# Mutations in a minibinder against a DUF4304 domain-containing protein

The target is a DUF4304 domain-containing protein from Mycobacteriaceae.

Target sequence: MQEFLTKVRRIVEPLLSELGFQVDEFDADVDDWGRTGAVVYFRSVDCKIQNYDSSREGSINCMIAPLHALNVFGPHDQSGMWQYLPRFGLRQGVPLDAVRETALPDFPTTDQFLESVRGRIERYFPIAHAGILQMRGAEYWHPRP

Starting binder sequence: MTQKELIEKIVKAFGFSDFEDMLSFLPEDAQEKLEELYNSPPSEEDASPEFKEAVKKAFKLKKATGNAVFALEYFIDLVPAQ

Computed backbone of the complex, before any changes:
């Protein structure tokens, strides 16, 4: 509970603060379909980022959303507003091989997961930020050839 | 392999319990598209080369990131509308 929030604030928040984000809300006791999850929501002047721990998904991860999106635990989001950041890279033609994440050990520590999340935000935020400001609905993801 | 068989392969390989479990990770619009692909395929015959390529790319992304839900969403992005 306190450990996840403390580690997010130490490992990820410094980068997010540099990018213009502040902590908006947190929930250290999310009911993740009968398992305990945790999430920290950040907001900037024009978008939101969440950093979460989901037992059901089996990972510590992050998502981005438009500013008007509700703060909803990403794995539970039914609106399609919350998105994985690299998805925007793939839409803009980033090669599939270039999306490869730095290898994590078989049983990563919380710190190792969060360092991976930090690197992902640093790499993908520019393209994800531009994309989230343009996203109007599902058509964004399924453009006509 | 048929379109339905390939989707069932994704269910199993990506670690979902069944098709309904897989759907539950997706937003409503993605669920609708995937449900149509699974339940109302354009043919009961071999899936199109384009559909097979989308499956292949989804497996590649799953391997590269370890993220089943992201790879599933990417698959849905790639498949042609019916």
């Amino acid at each position: 509970m306190q450990e996840f929030l403390t580690k997010v604030r130490r490992i990820v928040e410094p980068l997010l603060s540099e990018l213009g984000f502040q902590v908006d809300e947190f929930d250290a006791d999310v009911d993740d379909w009968g398992r305990t999850g945790a999430v920290v929501y950040f907001r900037s002047v024009d978008c939101k980022i969440q950093n979460y721990d989901s037992s059901r998904e089996g990972s510590i991860n992050c998502m981005i959303a438009p500013l008007h999106a509700l703060n909803v635990f990403g794995p539970h989001d039914q609106s399609g507003m919350w998105q994985y950041l690299p998805r925007f890279g793939l839409r803009q033609g980033v090669p599939l091989d270039a999306v490869r994440e730095t290898a994590l050990p078989d049983f990563p520590t919380t710190d190792q997961f969060l360092e991976s999340v930090r690197g992902r935000i640093e790499r993908y935020f520019p393209i994800a930020h531009a994309g989230i400001l343009q996203m109007r609905g599902a058509e964004y993801w399924h453009p006509r050839p | 392999m048929t379109q339905k068989e390939l989707i069932e392969k994704i269910v199993k390989a990506f670690g979902f319990s069944d098709f309904e479990d897989m759907l539950s990770f997706l937003p409503e619009d993605a669920q609708e598209k995937l449900e149509e692909l699974y339940n109302s395929p354009p043919s009961e015959e071999d899936a199109s080369p384009e559909f097979k390529e989308a499956v292949k790319k989804a497996f590649k992304l799953k391997k590269a990131t370890g993220n089943a839900v992201f790879a599933l969403e990417y698959f849905i992005d790639l498949v042609p509308a019916q």

Every structure and outcome described here is a computed prediction of the interface, not a laboratory measurement.

## L26E/L61N

When L26E/L61N is introduced, the complex is predicted to be far weaker than with the starting binder, which serves as the baseline. Binder L61, in helix 4, normally rests against target L90, L96 and V99, while the backbone of binder loop residue L26 hydrogen-bonds to target Q78. The candidate cannot be placed reliably on the target. Polar asparagine probably suits the aliphatic patch poorly, although either mutation could be responsible.

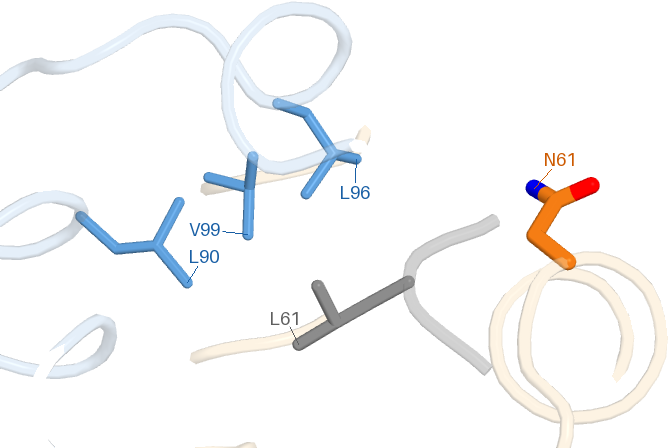
L61N laid onto the baseline pose beside target L90, L96 and V99, with the old side chain gray, the new one orange and target residues blue. Only one of the repeated predictions is pictured each time, with dashes for its possible hydrogen bonds; a bond that most other predictions lack is treated as absent in the text.

## D29G/D77Y

Carrying D29G/D77Y, the binder is expected to bind far worse than the baseline. In helix 5, binder D77 forms a salt bridge with target R87 and a hydrogen bond with target H142, whereas tyrosine only grazes target R87 and W141. In helix 3, glycine gives up the contact of binder D29 with target A138. Binder E28 and Q31 also lose their hydrogen bonds to target Q78, and binder E73 its salt bridge to target R87.

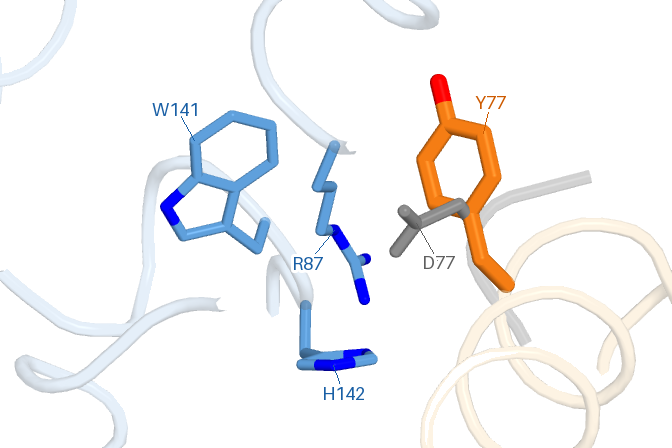
D77Y with target R87, W141 and H142.

## V69M/D77S

The computed result for V69M/D77S is far weaker binding than the baseline. Binder V69 in helix 5 lies against target Y84, but methionine merely brushes target Y84 and E57. Serine at binder position 77, short and uncharged, hardly reaches target R87 and H142. Binder residues 26 to 28 also lose contacts with target Q78 and G80, so the disturbance extends beyond the mutated helix.

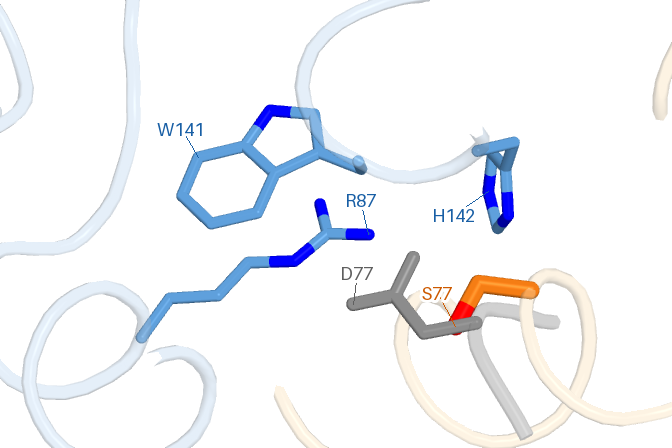
D77S with target R87, W141 and H142.

## S24Q/F25Q

Adding S24Q/F25Q should leave predicted binding about the same, and the baseline is retained. In helix 2, binder S24 hydrogen-bonds to target R56 and binder F25 leans against the same arginine. The glutamines make only glancing contacts, position 24 with target W33 and Q78 and position 25 with target R56. The original interactions therefore seem to contribute little.

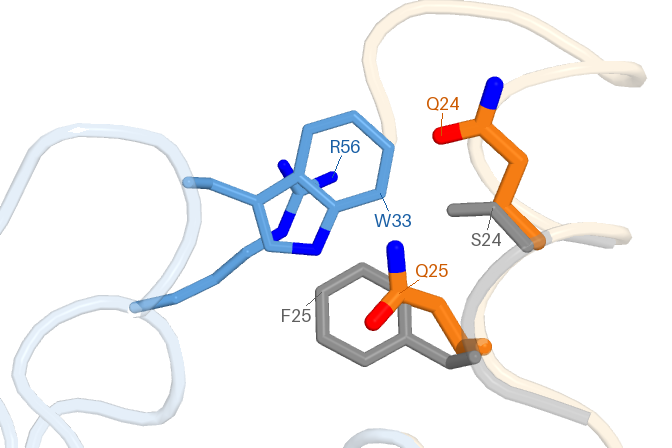
S24Q/F25Q with target W33 and R56.

## E73L

When E73L is introduced, the modelled complex is far tighter, and this candidate becomes the baseline. Binder E73 in helix 5 forms a salt bridge with target R87, whereas leucine nestles against both target Y84 and R87. Binder Q31 also loses its hydrogen bond to target Q78. A tyrosine ring and the aliphatic stem of an arginine both offer nonpolar surface, and covering it here appears to be worth more than the charge pair.

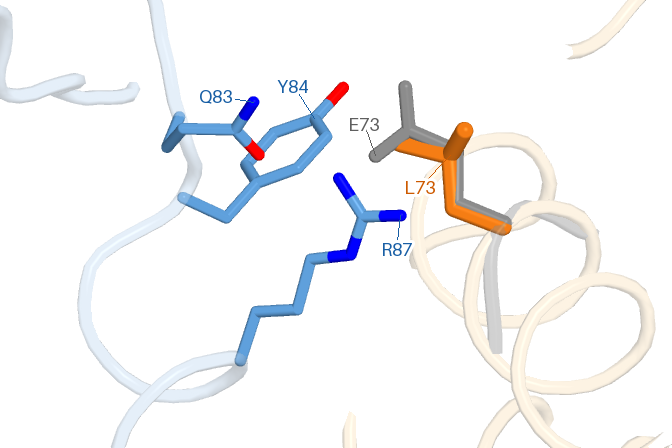
E73L with target Q83, Y84 and R87.

## N67Y/L73W

Carrying N67Y/L73W, the binder is predicted to bind far worse than the E73L baseline. Binder loop residue N67 contacts target Y84, while tyrosine reaches target S59 and R120 and hydrogen-bonds to the latter. Binder W73 keeps the leucine's partners and adds target Q83. Elsewhere, binder D29 leaves target A138, and binder E28 changes its hydrogen bonding to target Q78. The contacts do not readily explain so large a loss, though the added bulk may shift the binder's seating.

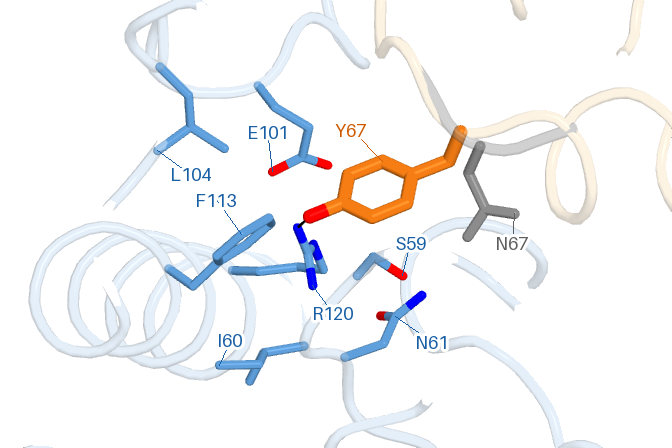
N67Y with target S59, I60, N61, E101, L104, F113 and R120.

## L26T

For L26T, the computation gives far weaker binding than the baseline. Binder L26, in the loop between helices 2 and 3, engages target Q78 through its backbone, which threonine could in principle also do. Yet no dependable binding arrangement emerges. The leucine side chain may hold the loop in shape from within the binder, an inference also consistent with the L26E/L61N result.

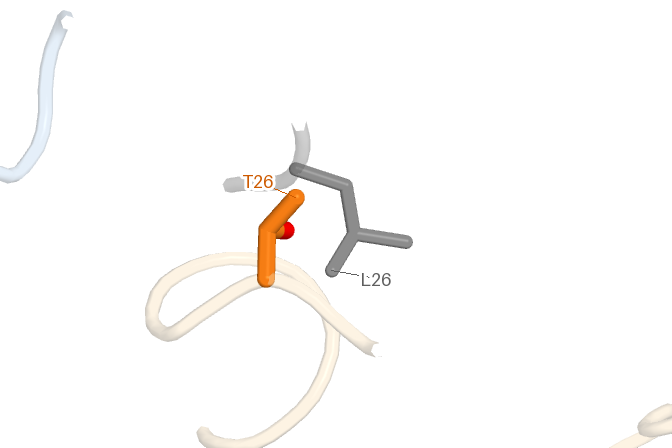
L26T, with no target residue near enough to be drawn.

## F70I/V79I

Adding F70I/V79I is expected to make binding far weaker than the baseline. Binder F70 in helix 5 spans target Y84, P86, R87 and L90, and isoleucine retains only Y84. Further along, binder V79 skims target P143, and its replacement makes no lasting contact. Binder N67 also parts from target Y84. The lost reach at position 70 is a plausible cause, but the pair does not isolate it.

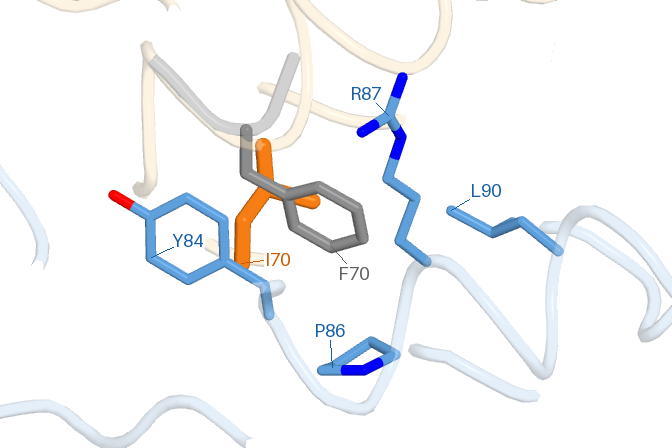
F70I with target Y84, P86, R87 and L90.

## L73K

When L73K is introduced, the predicted complex is far weaker than the baseline. Lysine scarcely meets target Y84 and R87, which the leucine covers, and binder E28 loses its main-chain hydrogen bond with target Q78. A positive charge is probably unwelcome beside the arginine. Since glutamate also trails leucine here, the site seems to prefer a nonpolar side chain to either charge.

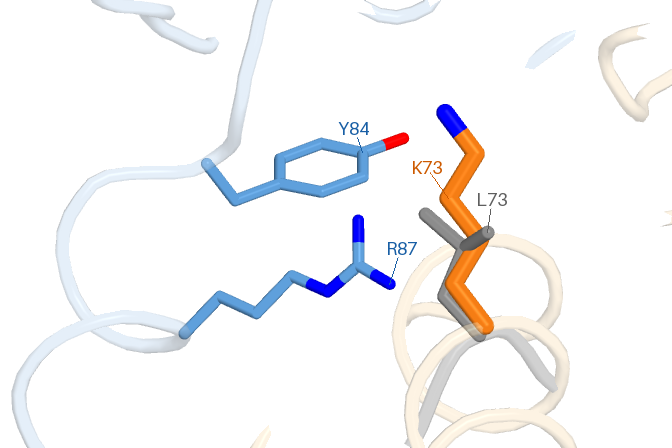
L73K with target Y84 and R87.

## L73A/D77P

Carrying L73A/D77P, the binder is modelled as binding far worse than the baseline. Its placement on the target is too uncertain to assign new contacts. Alanine is presumably too short to cover target Y84 and R87 as binder L73 does. Proline cannot reproduce the salt bridge from binder D77 to target R87 and may also distort helix 5.

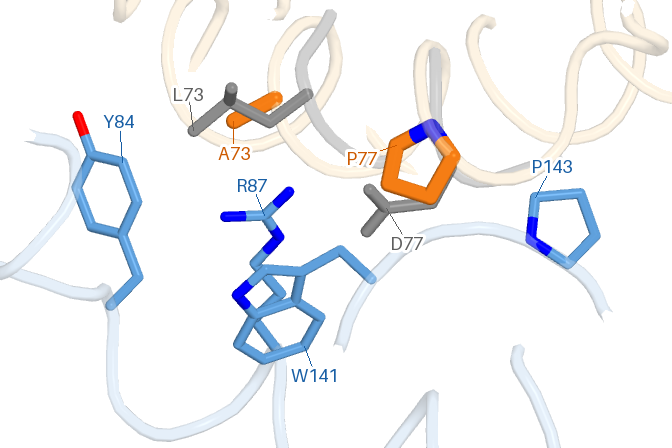
L73A/D77P laid onto the baseline pose, with target Y84, R87, W141 and P143.

## F25D/F70V

Computed binding for F25D/F70V is far weaker than the baseline. The mutations remove the binder's aromatic rings from target R56 and from the target surface around P86 and L90, respectively, and no well-defined complex results. Because S24Q/F25Q tolerates loss of the first ring, the small valine at position 70 is the likelier cause, although the new charge at position 25 may contribute.

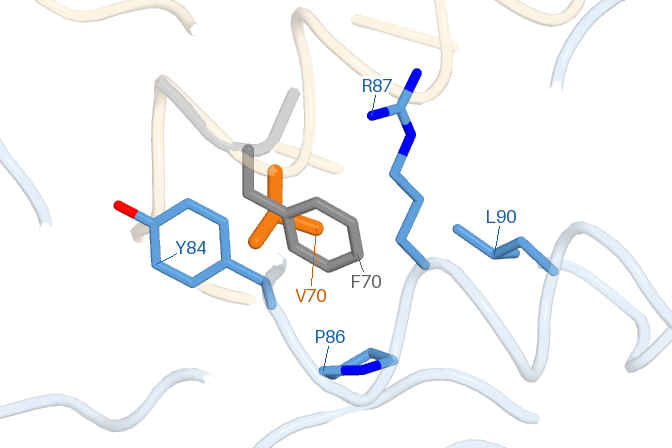
F70V with target Y84, P86, R87 and L90.

## P27H/Q31Y

Adding P27H/Q31Y should make predicted binding far weaker than the baseline. Histidine keeps the contacts of binder loop residue P27 with target Q78 and G80, while tyrosine in helix 3 loses the faint contact of binder Q31 with target Q78. The backbone hydrogen bond from binder L26 to that glutamine also disappears. Proline's rigidity may help position the loop, but the two mutations cannot be separated.

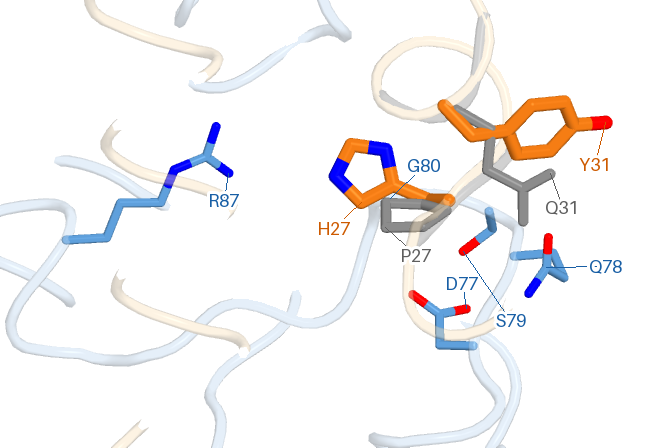
P27H/Q31Y with target residues D77, Q78, S79, G80 and R87.

## D29L

When D29L is introduced, the complex is expected to be weaker than the baseline. Binder D29 in helix 3 sits against target A138, and leucine keeps that contact while adding target E139. These contacts do not explain the decline. Possibly the site is too polar or exposed to reward a hydrophobic side chain.

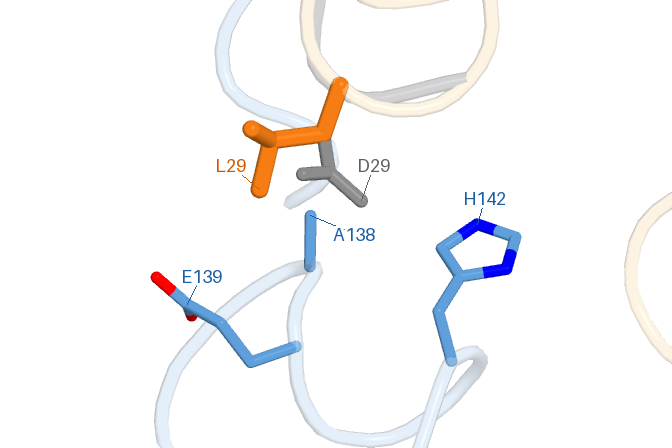
D29L with target A138, E139 and H142.

## E28L/P80Y

Carrying E28L/P80Y, the binder is predicted to bind better, and both mutations join E73L in the baseline. In helix 3, binder L28 preserves the glutamate's main-chain hydrogen bond with target Q78 and now also lies against that residue. In helix 5, binder P80 only grazes target P143, whereas tyrosine settles against target H142.

Binder K33 also gains contact and a hydrogen bond with target H142, and binder K60 forms a salt bridge with target D97. Both new side chains plausibly bury more surface, and neither can take sole credit.

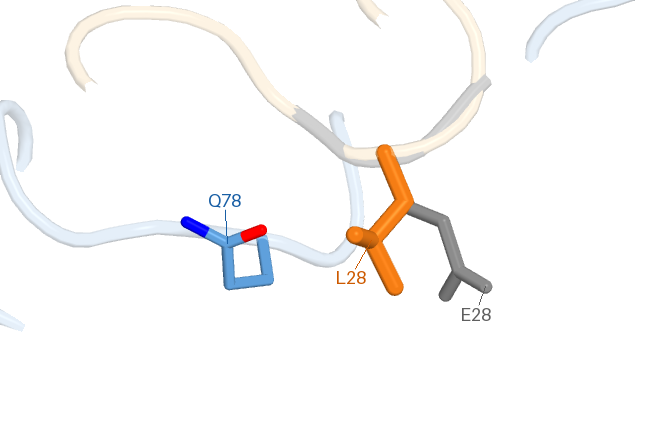
E28L with target Q78.

## D21S/D77P

The computed outcome for D21S/D77P is weaker binding than the new baseline. Serine in helix 2 abandons the salt bridge from binder D21 to target R56. Proline stays against target W141 and H142 but lacks the salt bridge to target R87 and the hydrogen bond to H142 made by binder D77. Binder S24 and K33 also lose hydrogen bonds, and new ones from binder N67 and L73 apparently do not compensate.

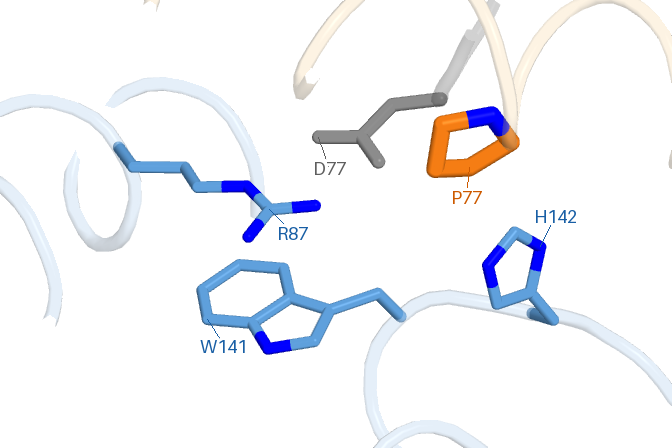
D77P with target R87, W141 and H142.

## F70M

Adding F70M should make little difference to modelled binding, so the baseline keeps F70. Methionine maintains the ring's contacts with target Y84, P86 and R87, losing only target L90. Aromaticity thus seems dispensable here. A long, flexible nonpolar side chain may fill the site in a way that the shorter, β-branched isoleucine and valine cannot.

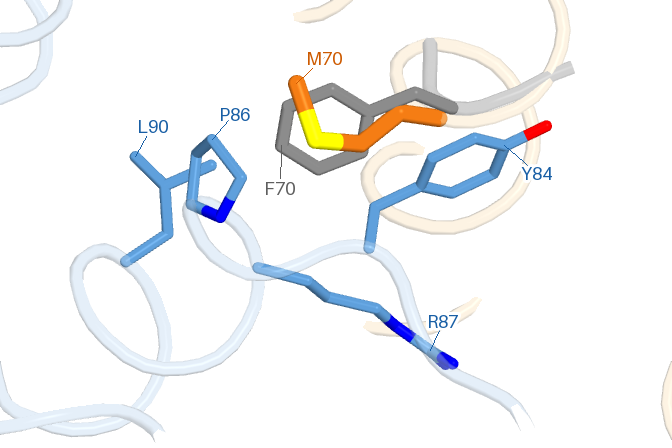
F70M with target Y84, P86, R87 and L90.

## T65K

When T65K is introduced, the predicted complex is weaker than the baseline. Binder T65 in helix 4 touches target E101, and lysine adds a salt bridge to it. However, the new charge lies close to target R120, and binder L61 loses contact with target L90 and V99. Repulsion and poorer hydrophobic packing probably outweigh the ion pair.

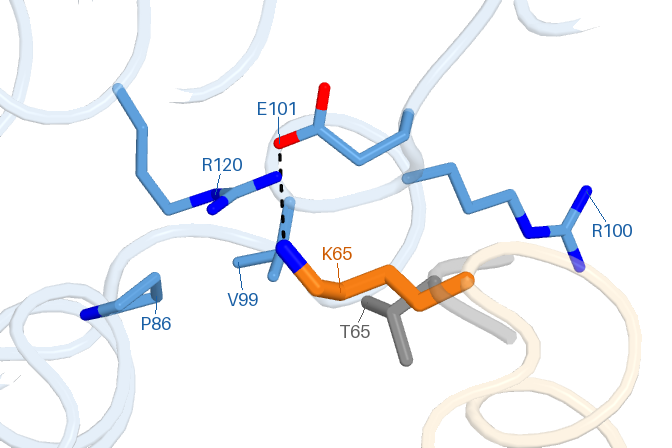
T65K with target P86, V99, R100, E101 and R120.

## L28M/D77Y

Carrying L28M/D77Y, the binder is expected to bind far worse than the baseline. Binder M28 maintains backbone hydrogen bonding to target Q78 but lacks the leucine's packing. Binder Y77 rests against target R91 and W141, forfeiting the salt bridge to target R87 and the hydrogen bond to target H142. Binder K33 loses its hydrogen bond to that histidine too. The result fits a preference for aspartate at position 77, though L28M may share the responsibility.

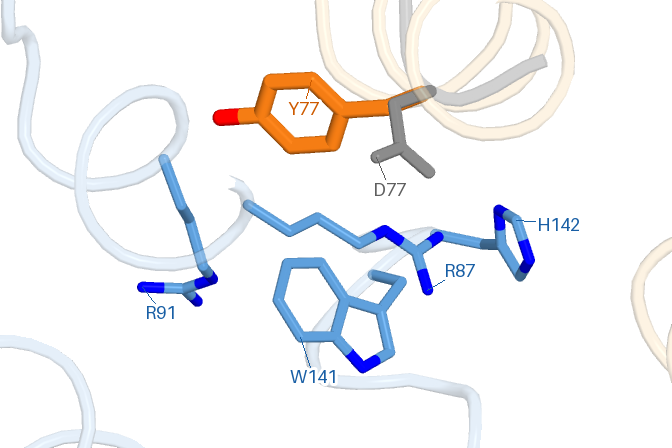
D77Y with target R87, R91, W141 and H142.

## E28L/E73L/P80Y

The best design overall carries E28L/E73L/P80Y. It is predicted to bind far better than the starting binder, and its interface is modelled with confidence.

Final binder sequence: MTQKELIEKIVKAFGFSDFEDMLSFLPLDAQEKLEELYNSPPSEEDASPEFKEAVKKAFKLKKATGNAVFALLYFIDLVYAQ

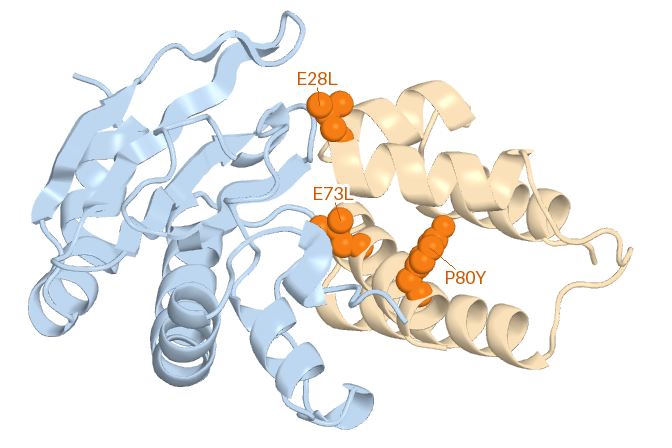
The whole final complex, with the target pale blue, the binder pale orange and the E28L/E73L/P80Y side chains as orange spheres.

The predictions favor a nonpolar face on binder helices 4 and 5 that covers target Y84, P86, R87, L90, L96 and V99. The clearest preference is for leucine over either charge at binder position 73. Position 70 suits a long hydrophobic side chain, phenylalanine or methionine, while binder L61 and Y74 cover the target leucines.

Around this core, the predictions favor aspartate at binder position 77, facing target R87 and H142. Every candidate replacing it fares worse, although each carries a second mutation. Binder L26 and P27 are best retained beside target Q78, and leucine at position 28 together with tyrosine at position 80 adds packing against target Q78 and H142. Binder positions 24 and 25 tolerate glutamine.

The modelled results argue against threonine at binder position 26, leucine at 29 and lysine at 65 or 73. With less certainty, since the mutations are paired, they also disfavor a polar residue at 61, β-branched residues at 70 and large aromatics at 67 and 73 together. On this surface, a salt bridge obtained at the expense of nonpolar packing is predicted to be a poor trade.